Student: A leucine on one helix sits amid the site this nanobody covers on an Lrp/AsnC family transcriptional regulator from the TACK group.

The target sequence is MPVSAYVFIRTSPGKARDVAKAVSGIEGVKSAHAVTGRFDVIAFVEVPDMAALGDLVLSKIHGVEGVSSSETSIAV

The starting nanobody is EVQLVESGGGLVQPGRSLTLSCAASGFTVSTYFMGWYRQAPGKQRELVAAIYGGSTYYADSVKGRFTISRDNAKNSIYLQMNSLRPEDTALYYCAAGDLLTGLDYWGQGTQVTVSS

Predicted complex (target, then binder):
Amino acid sequence: MPVSAYVFIRTSPGKARDVAKAVSGIEGVKSAHAVTGRFDVIAFVEVPDMAALGDLVLSKIHGVEGVSSSETSIAV
Amino acid sequence: EVQLVESGGGLVQPGRSLTLSCAASGFTVSTYFMGWYRQAPGKQRELVAAIYGGSTYYADSVKGRFTISRDNAKNSIYLQMNSLRPEDTALYYCAAGDLLTGLDYWGQGTQVTVSS
């Protein structure tokens, strides 16, 4: 069964829109938006399994220039 | 302090096997995403195999030939690489990551060269 999750991203100052655009282009990311509040970007992702989720977040999303931290909530 | 120490790389002939090891300290391997990545000259770094919880992943190019495993008692992961091909030549990295914090950690890499 595929895994869905929300990834809450903090960015470098002034980078939220650039990060949201870059993240939305990554395979497995269904949507990504710059937001207000404690986080700067929220992404919704769907991947085949937990190992793919780990790679997507820790390698692909964090590989985007301007991403400083993230927290992931797995959808149930 | 988190540390990842890879070993087991070397020069081998096509069709042979190698086992890479990654010893971790500063965290428990069973609770983190753990992955083997490789980077060949002139190419982007790619995920080869990963383990997270009860879940494993393999790149299509290595399925059936490579096996990732985890030994919780030794706080280590391994990559068994069978039927090696020249295309497997790369610098292989162990990586660990915590989804709750977004922090990731990388080893220095171990070179695997497959050549006659």
């Amino acid at each position: 069964m595929p895994v869905s999750a929300y990834v809450f991203i903090r960015t470098s100052p002034g980078k939220a829109r650039d990060v949201a655009k870059a993240v939305s282009g990554i395979e497995g990311v269904k949507s990504a938006h710059a937001v207000t509040g404690r986080f700067d970007v929220i992404a919704f992702v769907e991947v085949p399994d937990m190992a793919a989720l780990g790679d997507l977040v820790l390698s692909k999303i964090h590989g985007v220039e301007g991403v400083s931290s993230s927290e992931t909530s797995i959808a149930v | 302090e988190v540390q990842l120490v890879e070993s087991g790389g070397g020069l081998v002939q096509p069709g042979r096997s190698l086992t890479l090891s990654c010893a971790a300290s500063g965290f428990t391997v069973s609770t983190y995403f753990m992955g083997w990545y490789r980077q060949a000259p002139g190419k982007q770094r790619e995920l080869v195999a990963a383990i997270y919880g009860g879940s494993t992943y393999y790149a299509d190019s290595v399925k059936g030939r490579f096996t990732i495993s985890r030994d919780n008692a030794k706080n280590s992961i391994y990559l068994q690489m069978n039927s090696l091909r020249p295309e497997d030549t790369a610098l292989y990295y162990c990586a660990a990551g915590d989804l709750l914090t977004g922090l990731d950690y990388w080893g220095q890499g171990t070179q695997v060269t497959v050549s006659s």

How do they meet?

Tutor: All structures and outcomes here are computed, and none has experimental support. Numbering runs sequentially along each chain, with no antibody scheme. That leucine is target L58. Binder F33 in CDR1 rests against it, G54 and D55, while binder L99 in CDR3 covers target L53, G54, V57 and L58. In CDR2, Y52 lies against target M50 and A51. Framework Y37 hydrogen-bonds to target D55, which framework L47 also touches.

Student: Is Y57H worth synthesizing for tighter binding?

Tutor: Likely yes; it is predicted to bind better and becomes the current lead. In CDR2, the tyrosine only grazes target A51. Histidine hydrogen-bonds to target D49 and fits against D49, A51 and A52, so a smaller polar ring seems to suit this acidic helix start.

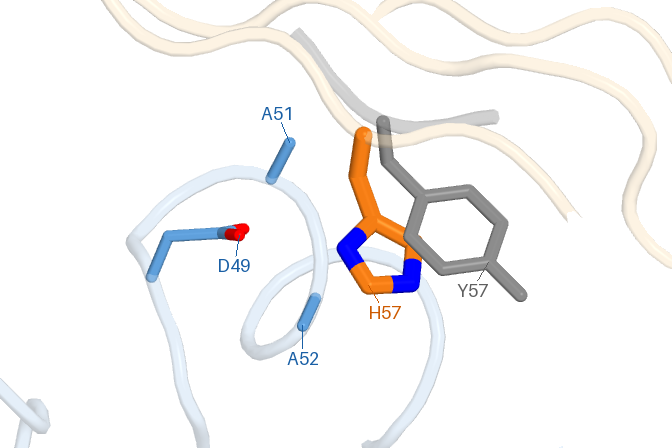
Y57H, with the old side chain gray, the new one orange, and target D49, A51 and A52 blue. In every panel, a dashed line is a polar contact in that particular model; some don't hold up in repeat predictions, and the text doesn't count them.

Student: Does T101L make it a weaker binder?

Tutor: No, predicted binding is about unchanged, and the lead stays. Either CDR3 side chain just brushes target S70. Binder L99 gains contact with target T72, without evident benefit.

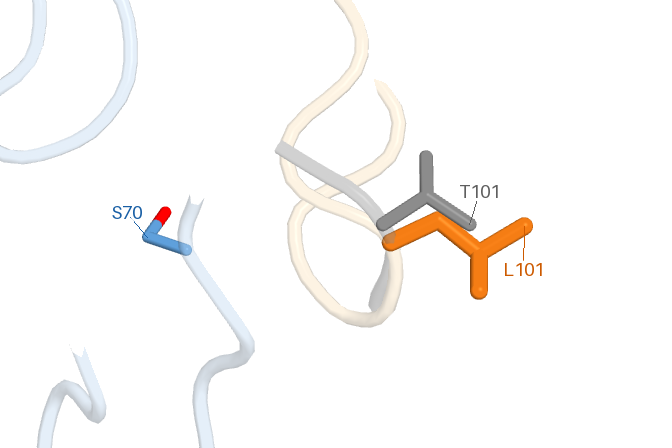
T101L beside target S70.

Student: How would you sort T56W: stronger, weaker or no change?

Tutor: Weaker, by prediction. Like threonine, tryptophan at this CDR2 position hardly reaches target D49 and A51, and binder H57 loses its packing against A51. The bulk may disturb its neighbour while adding nothing.

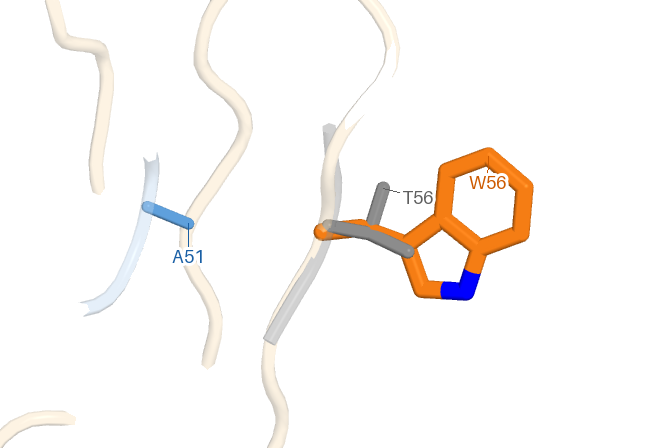
T56W beside target A51.

Student: Is a design with S55F and H57Y worth making?

Tutor: No, it is expected to bind far worse, and no reliable complex emerges. In the lead, binder S55 touches target M50 and hydrogen-bonds to the A51 backbone, while binder H57 bonds to target D49. Large aromatics probably disrupt this polar CDR2 arrangement, though their effects can't be separated.

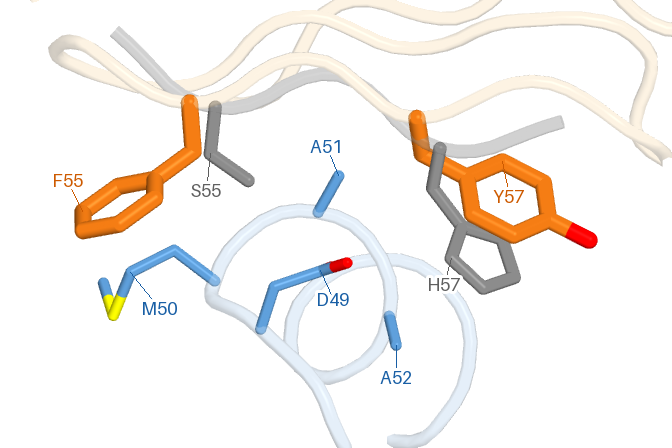
S55F and H57Y with target D49, M50, A51 and A52.

Student: Does G102F weaken binding?

Tutor: Yes, in the prediction. This CDR3 glycine makes a backbone hydrogen bond with target strand residue S70. Phenylalanine instead leans on target V57, L58 and H62, and binder L99 loses its backbone bond to target T72. The added packing apparently doesn't repay disturbing the loop.

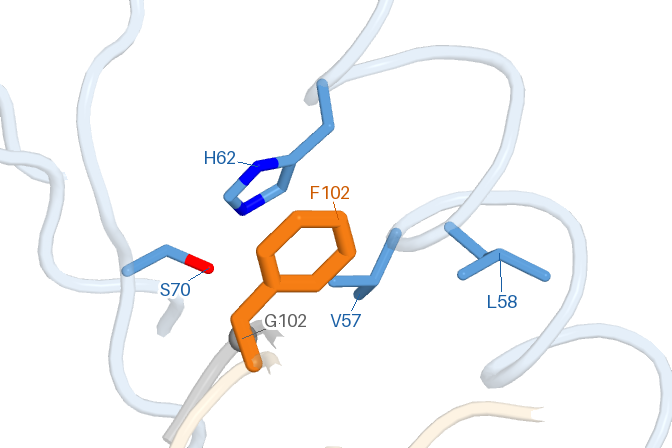
G102F with target V57, L58, H62 and S70.

Student: Which bin does D104N fall into?

Tutor: Stronger predicted binding, making it the current lead. The CDR3 asparagine still rests on target L58 and adds a hydrogen bond to its backbone, plausibly because an amide can donate where aspartate can't. The binder's G102 backbone also gains a bond to target H62, although binder L99 loses contact with target G54.

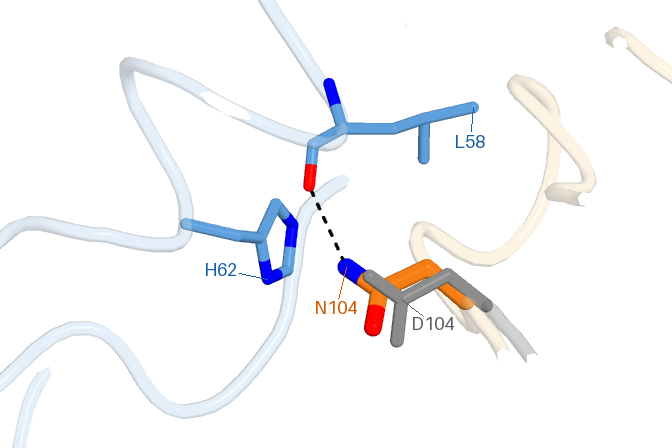
D104N with target L58 and H62.

Student: Would S55I be worth synthesizing?

Tutor: No, it is predicted to bind worse. Serine hydrogen-bonds to the backbone of target M50 and A51. Isoleucine, lacking a hydroxyl, sits against target D49 instead, and binder H57 loses its packing there. Exposed backbone at a helix start probably prefers a small polar partner.

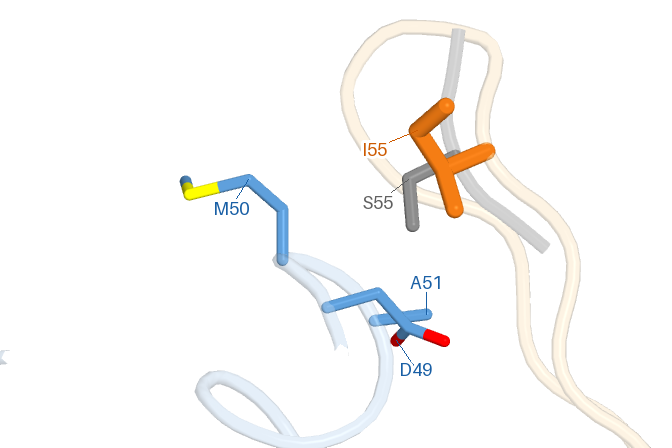
S55I with target D49, M50 and A51.

Student: Do F33V, I51V and L99I together make a weaker binder?

Tutor: Yes, far weaker as modelled, with no dependable binding arrangement. Binder I51 in CDR2 only skims target A51, but binder F33 and L99 both cover target L58, and L99 pairs backbones with target T72. Beta-branched replacements may fit that surface poorly, but no single substitution can be blamed.

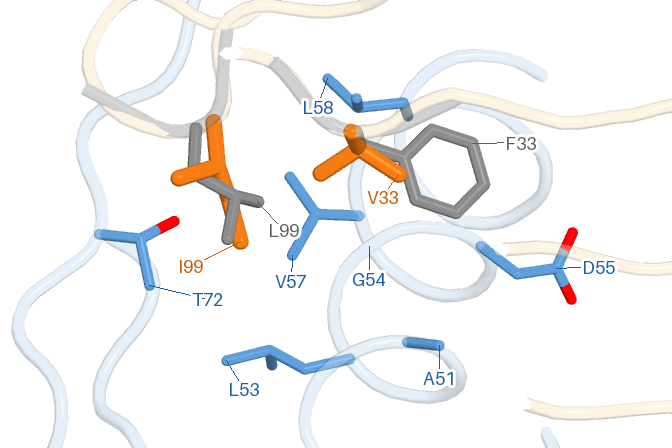
F33V and L99I with target L53, G54, D55, V57, L58 and T72.

Student: Stronger, weaker or unchanged for Y52W, H57L and L103W?

Tutor: Much weaker in the prediction, which can't place the nanobody with confidence. Binder Y52 normally covers target M50 and A51, and leucine can't reproduce H57's bond to target D49. Binder L103 in CDR3 scarcely meets target L58. Disrupting CDR2 is a plausible cause, though not an isolated one.

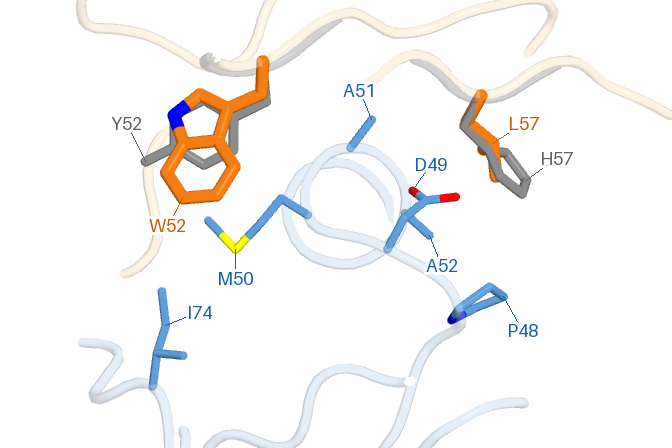
Y52W and H57L laid onto the earlier design's pose, with target D49, M50, A51 and A52.

Student: Is G54D with L103A worth making?

Tutor: Likely yes; computed binding improves, and both join the current lead. Binder position 54 in CDR2 has no lasting target contact either way, and position 103 remains at the fringe of target L58. The contacts don't explain the gain.

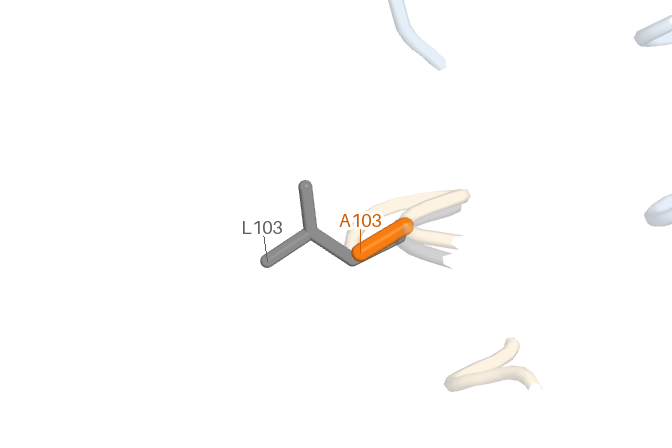
L103A, with no target residue close enough to draw.

Student: Does D98W weaken this lead?

Tutor: Yes, predicted binding falls sharply. Both aspartate and tryptophan at this CDR3 position merely graze target L58, so the contacts offer no explanation.

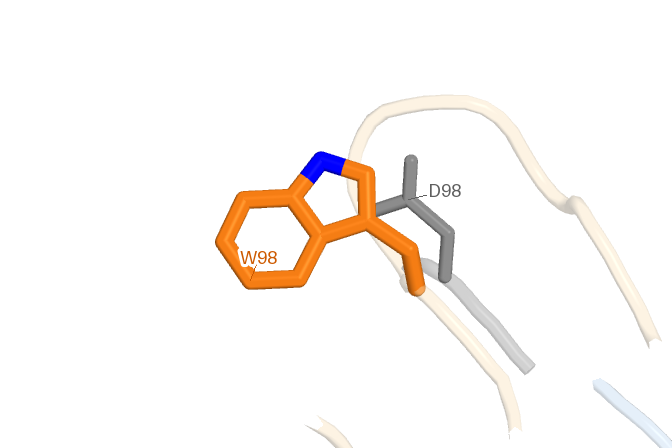
D98W, with no target residue near enough to show.

Student: Where do T56M, T101H and N104Q together belong?

Tutor: Among the far weaker predictions. Binder position 56 stays marginal to target D49 and A51. In this lead, binder T101 pairs backbones with target S70, and histidine loses that bond. Glutamine touches target H62 and gives up N104's bond to the target L58 backbone. Those lost bonds may jointly account for the drop.

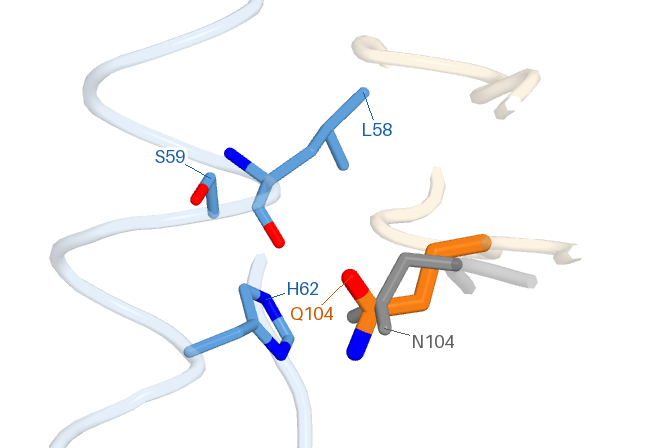
N104Q with target L58, S59 and H62.

Student: Should I synthesize G53D, S55G and L100K together?

Tutor: No, that design is expected to bind far worse. Binder position 53 in CDR2 still lacks steady contact, and position 100 in CDR3 still only brushes target S70 and E71. Glycine loses S55's bonds to the target M50 and A51 backbone, and binder H57 loses its bond to target D49. That suggests a loosened CDR2, without isolating a cause.

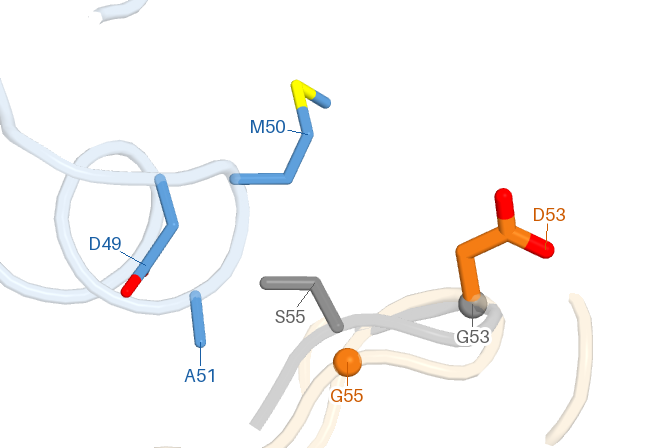
G53D and S55G with target D49, M50 and A51.

Student: Do Y32A, D98W and L100K make a weaker binder?

Tutor: No, a stronger one by prediction, and all three enter the current lead. Binder position 32 in CDR1 makes no steady contact before or after. Like their predecessors, W98 only skims target L58, and K100 target S70 and E71. Since D98W alone fares very badly, its effect seems to depend on its companions, though the contacts don't show how.

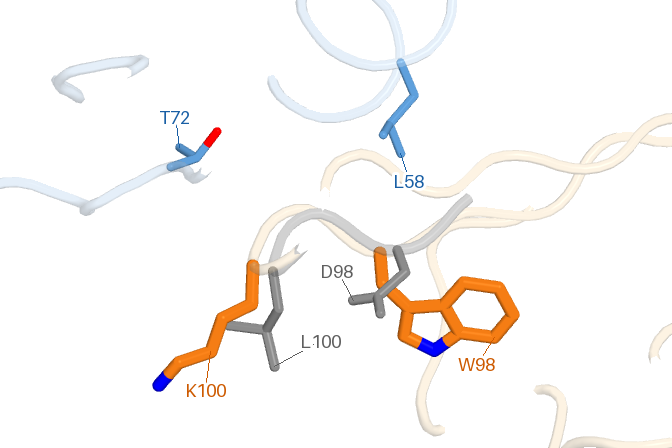
D98W and L100K with target L58 and T72.

Student: How would you classify G102R?

Tutor: Far weaker, as computed. Arginine reaches target H62, S68 and S69 and bonds to the S68 backbone, but glycine's backbone bond with target S70 disappears. Binder L99 and N104 gain packing on target T72 and L58, respectively. Despite these additions, a large side chain may distort the loop.

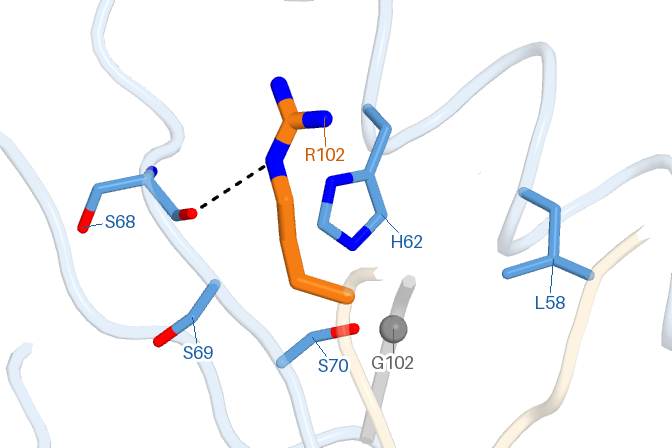
G102R with target L58, H62, S68, S69 and S70.

Student: Is G97Y with N104S worth making?

Tutor: No, predicted binding is far worse. In this lead, both CDR3 positions only graze the target around L58, as serine also does. Tyrosine packs against target V57 and L58 and bonds to H62 and S70, and binder F33, Y37 and L99 gain contacts. However, L99 loses target L58, and binder H57 loses its bond to target D49. The pair may shift the nanobody off more useful contacts.

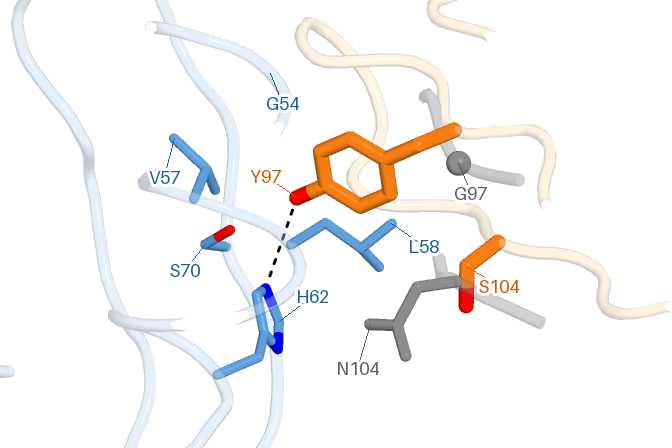
G97Y and N104S with target V57, L58, H62 and S70.

Student: Does G102Y make binding weaker?

Tutor: Yes, it is modelled as weaker. Tyrosine keeps the backbone bond with target S70 and lies against L58, H62 and S70. Binder K100 gains a backbone bond with target T72, and binder L99 and N104 add packing. The contacts don't explain the loss; perhaps the loop needs glycine's small size or flexibility.

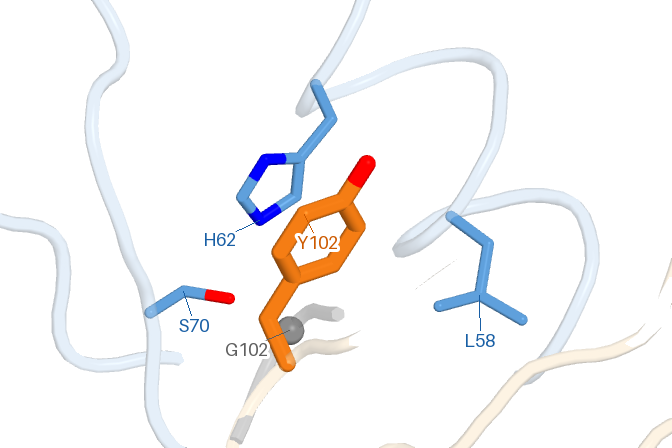
G102Y with target L58, H62 and S70.

Student: Which design is best overall?

Tutor: The one carrying Y32A, G54D, Y57H, D98W, L100K, L103A and D104N. It is predicted to bind far better than the start, with a confidently modelled interface.

Its sequence is EVQLVESGGGLVQPGRSLTLSCAASGFTVSTAFMGWYRQAPGKQRELVAAIYGDSTHYADSVKGRFTISRDNAKNSIYLQMNSLRPEDTALYYCAAGWLKTGANYWGQGTQVTVSS

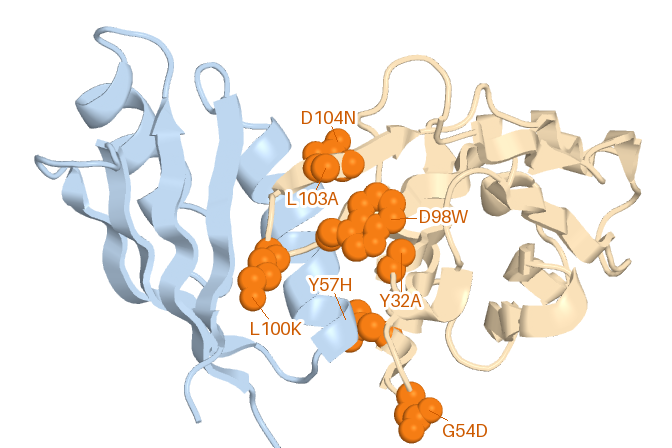
The final complex, with the target pale blue, the binder pale orange, and side chains that differ from the start as orange spheres.

Student: What does this target want from a binder?

Tutor: The predictions favor hydrophobic cover around target L58, from an aromatic at binder 33 and leucine at 99, with binder Y37 and L47 meeting target D55. Around target D49 to A52, they favor binder Y52 for packing, a small hydroxyl at 55 and histidine at 57 for hydrogen bonds. Binder L99 and G102 pair backbones with target T72 and S70. Asparagine is preferred to aspartate at binder 104, although its bond doesn't persist in the final design.

They disfavor large side chains at binder 102, greasy replacements at 55 and tryptophan at 56. Extra contacts alone don't ensure better predicted binding, and peripheral substitutions such as D98W are best judged together with the changes that accompany them.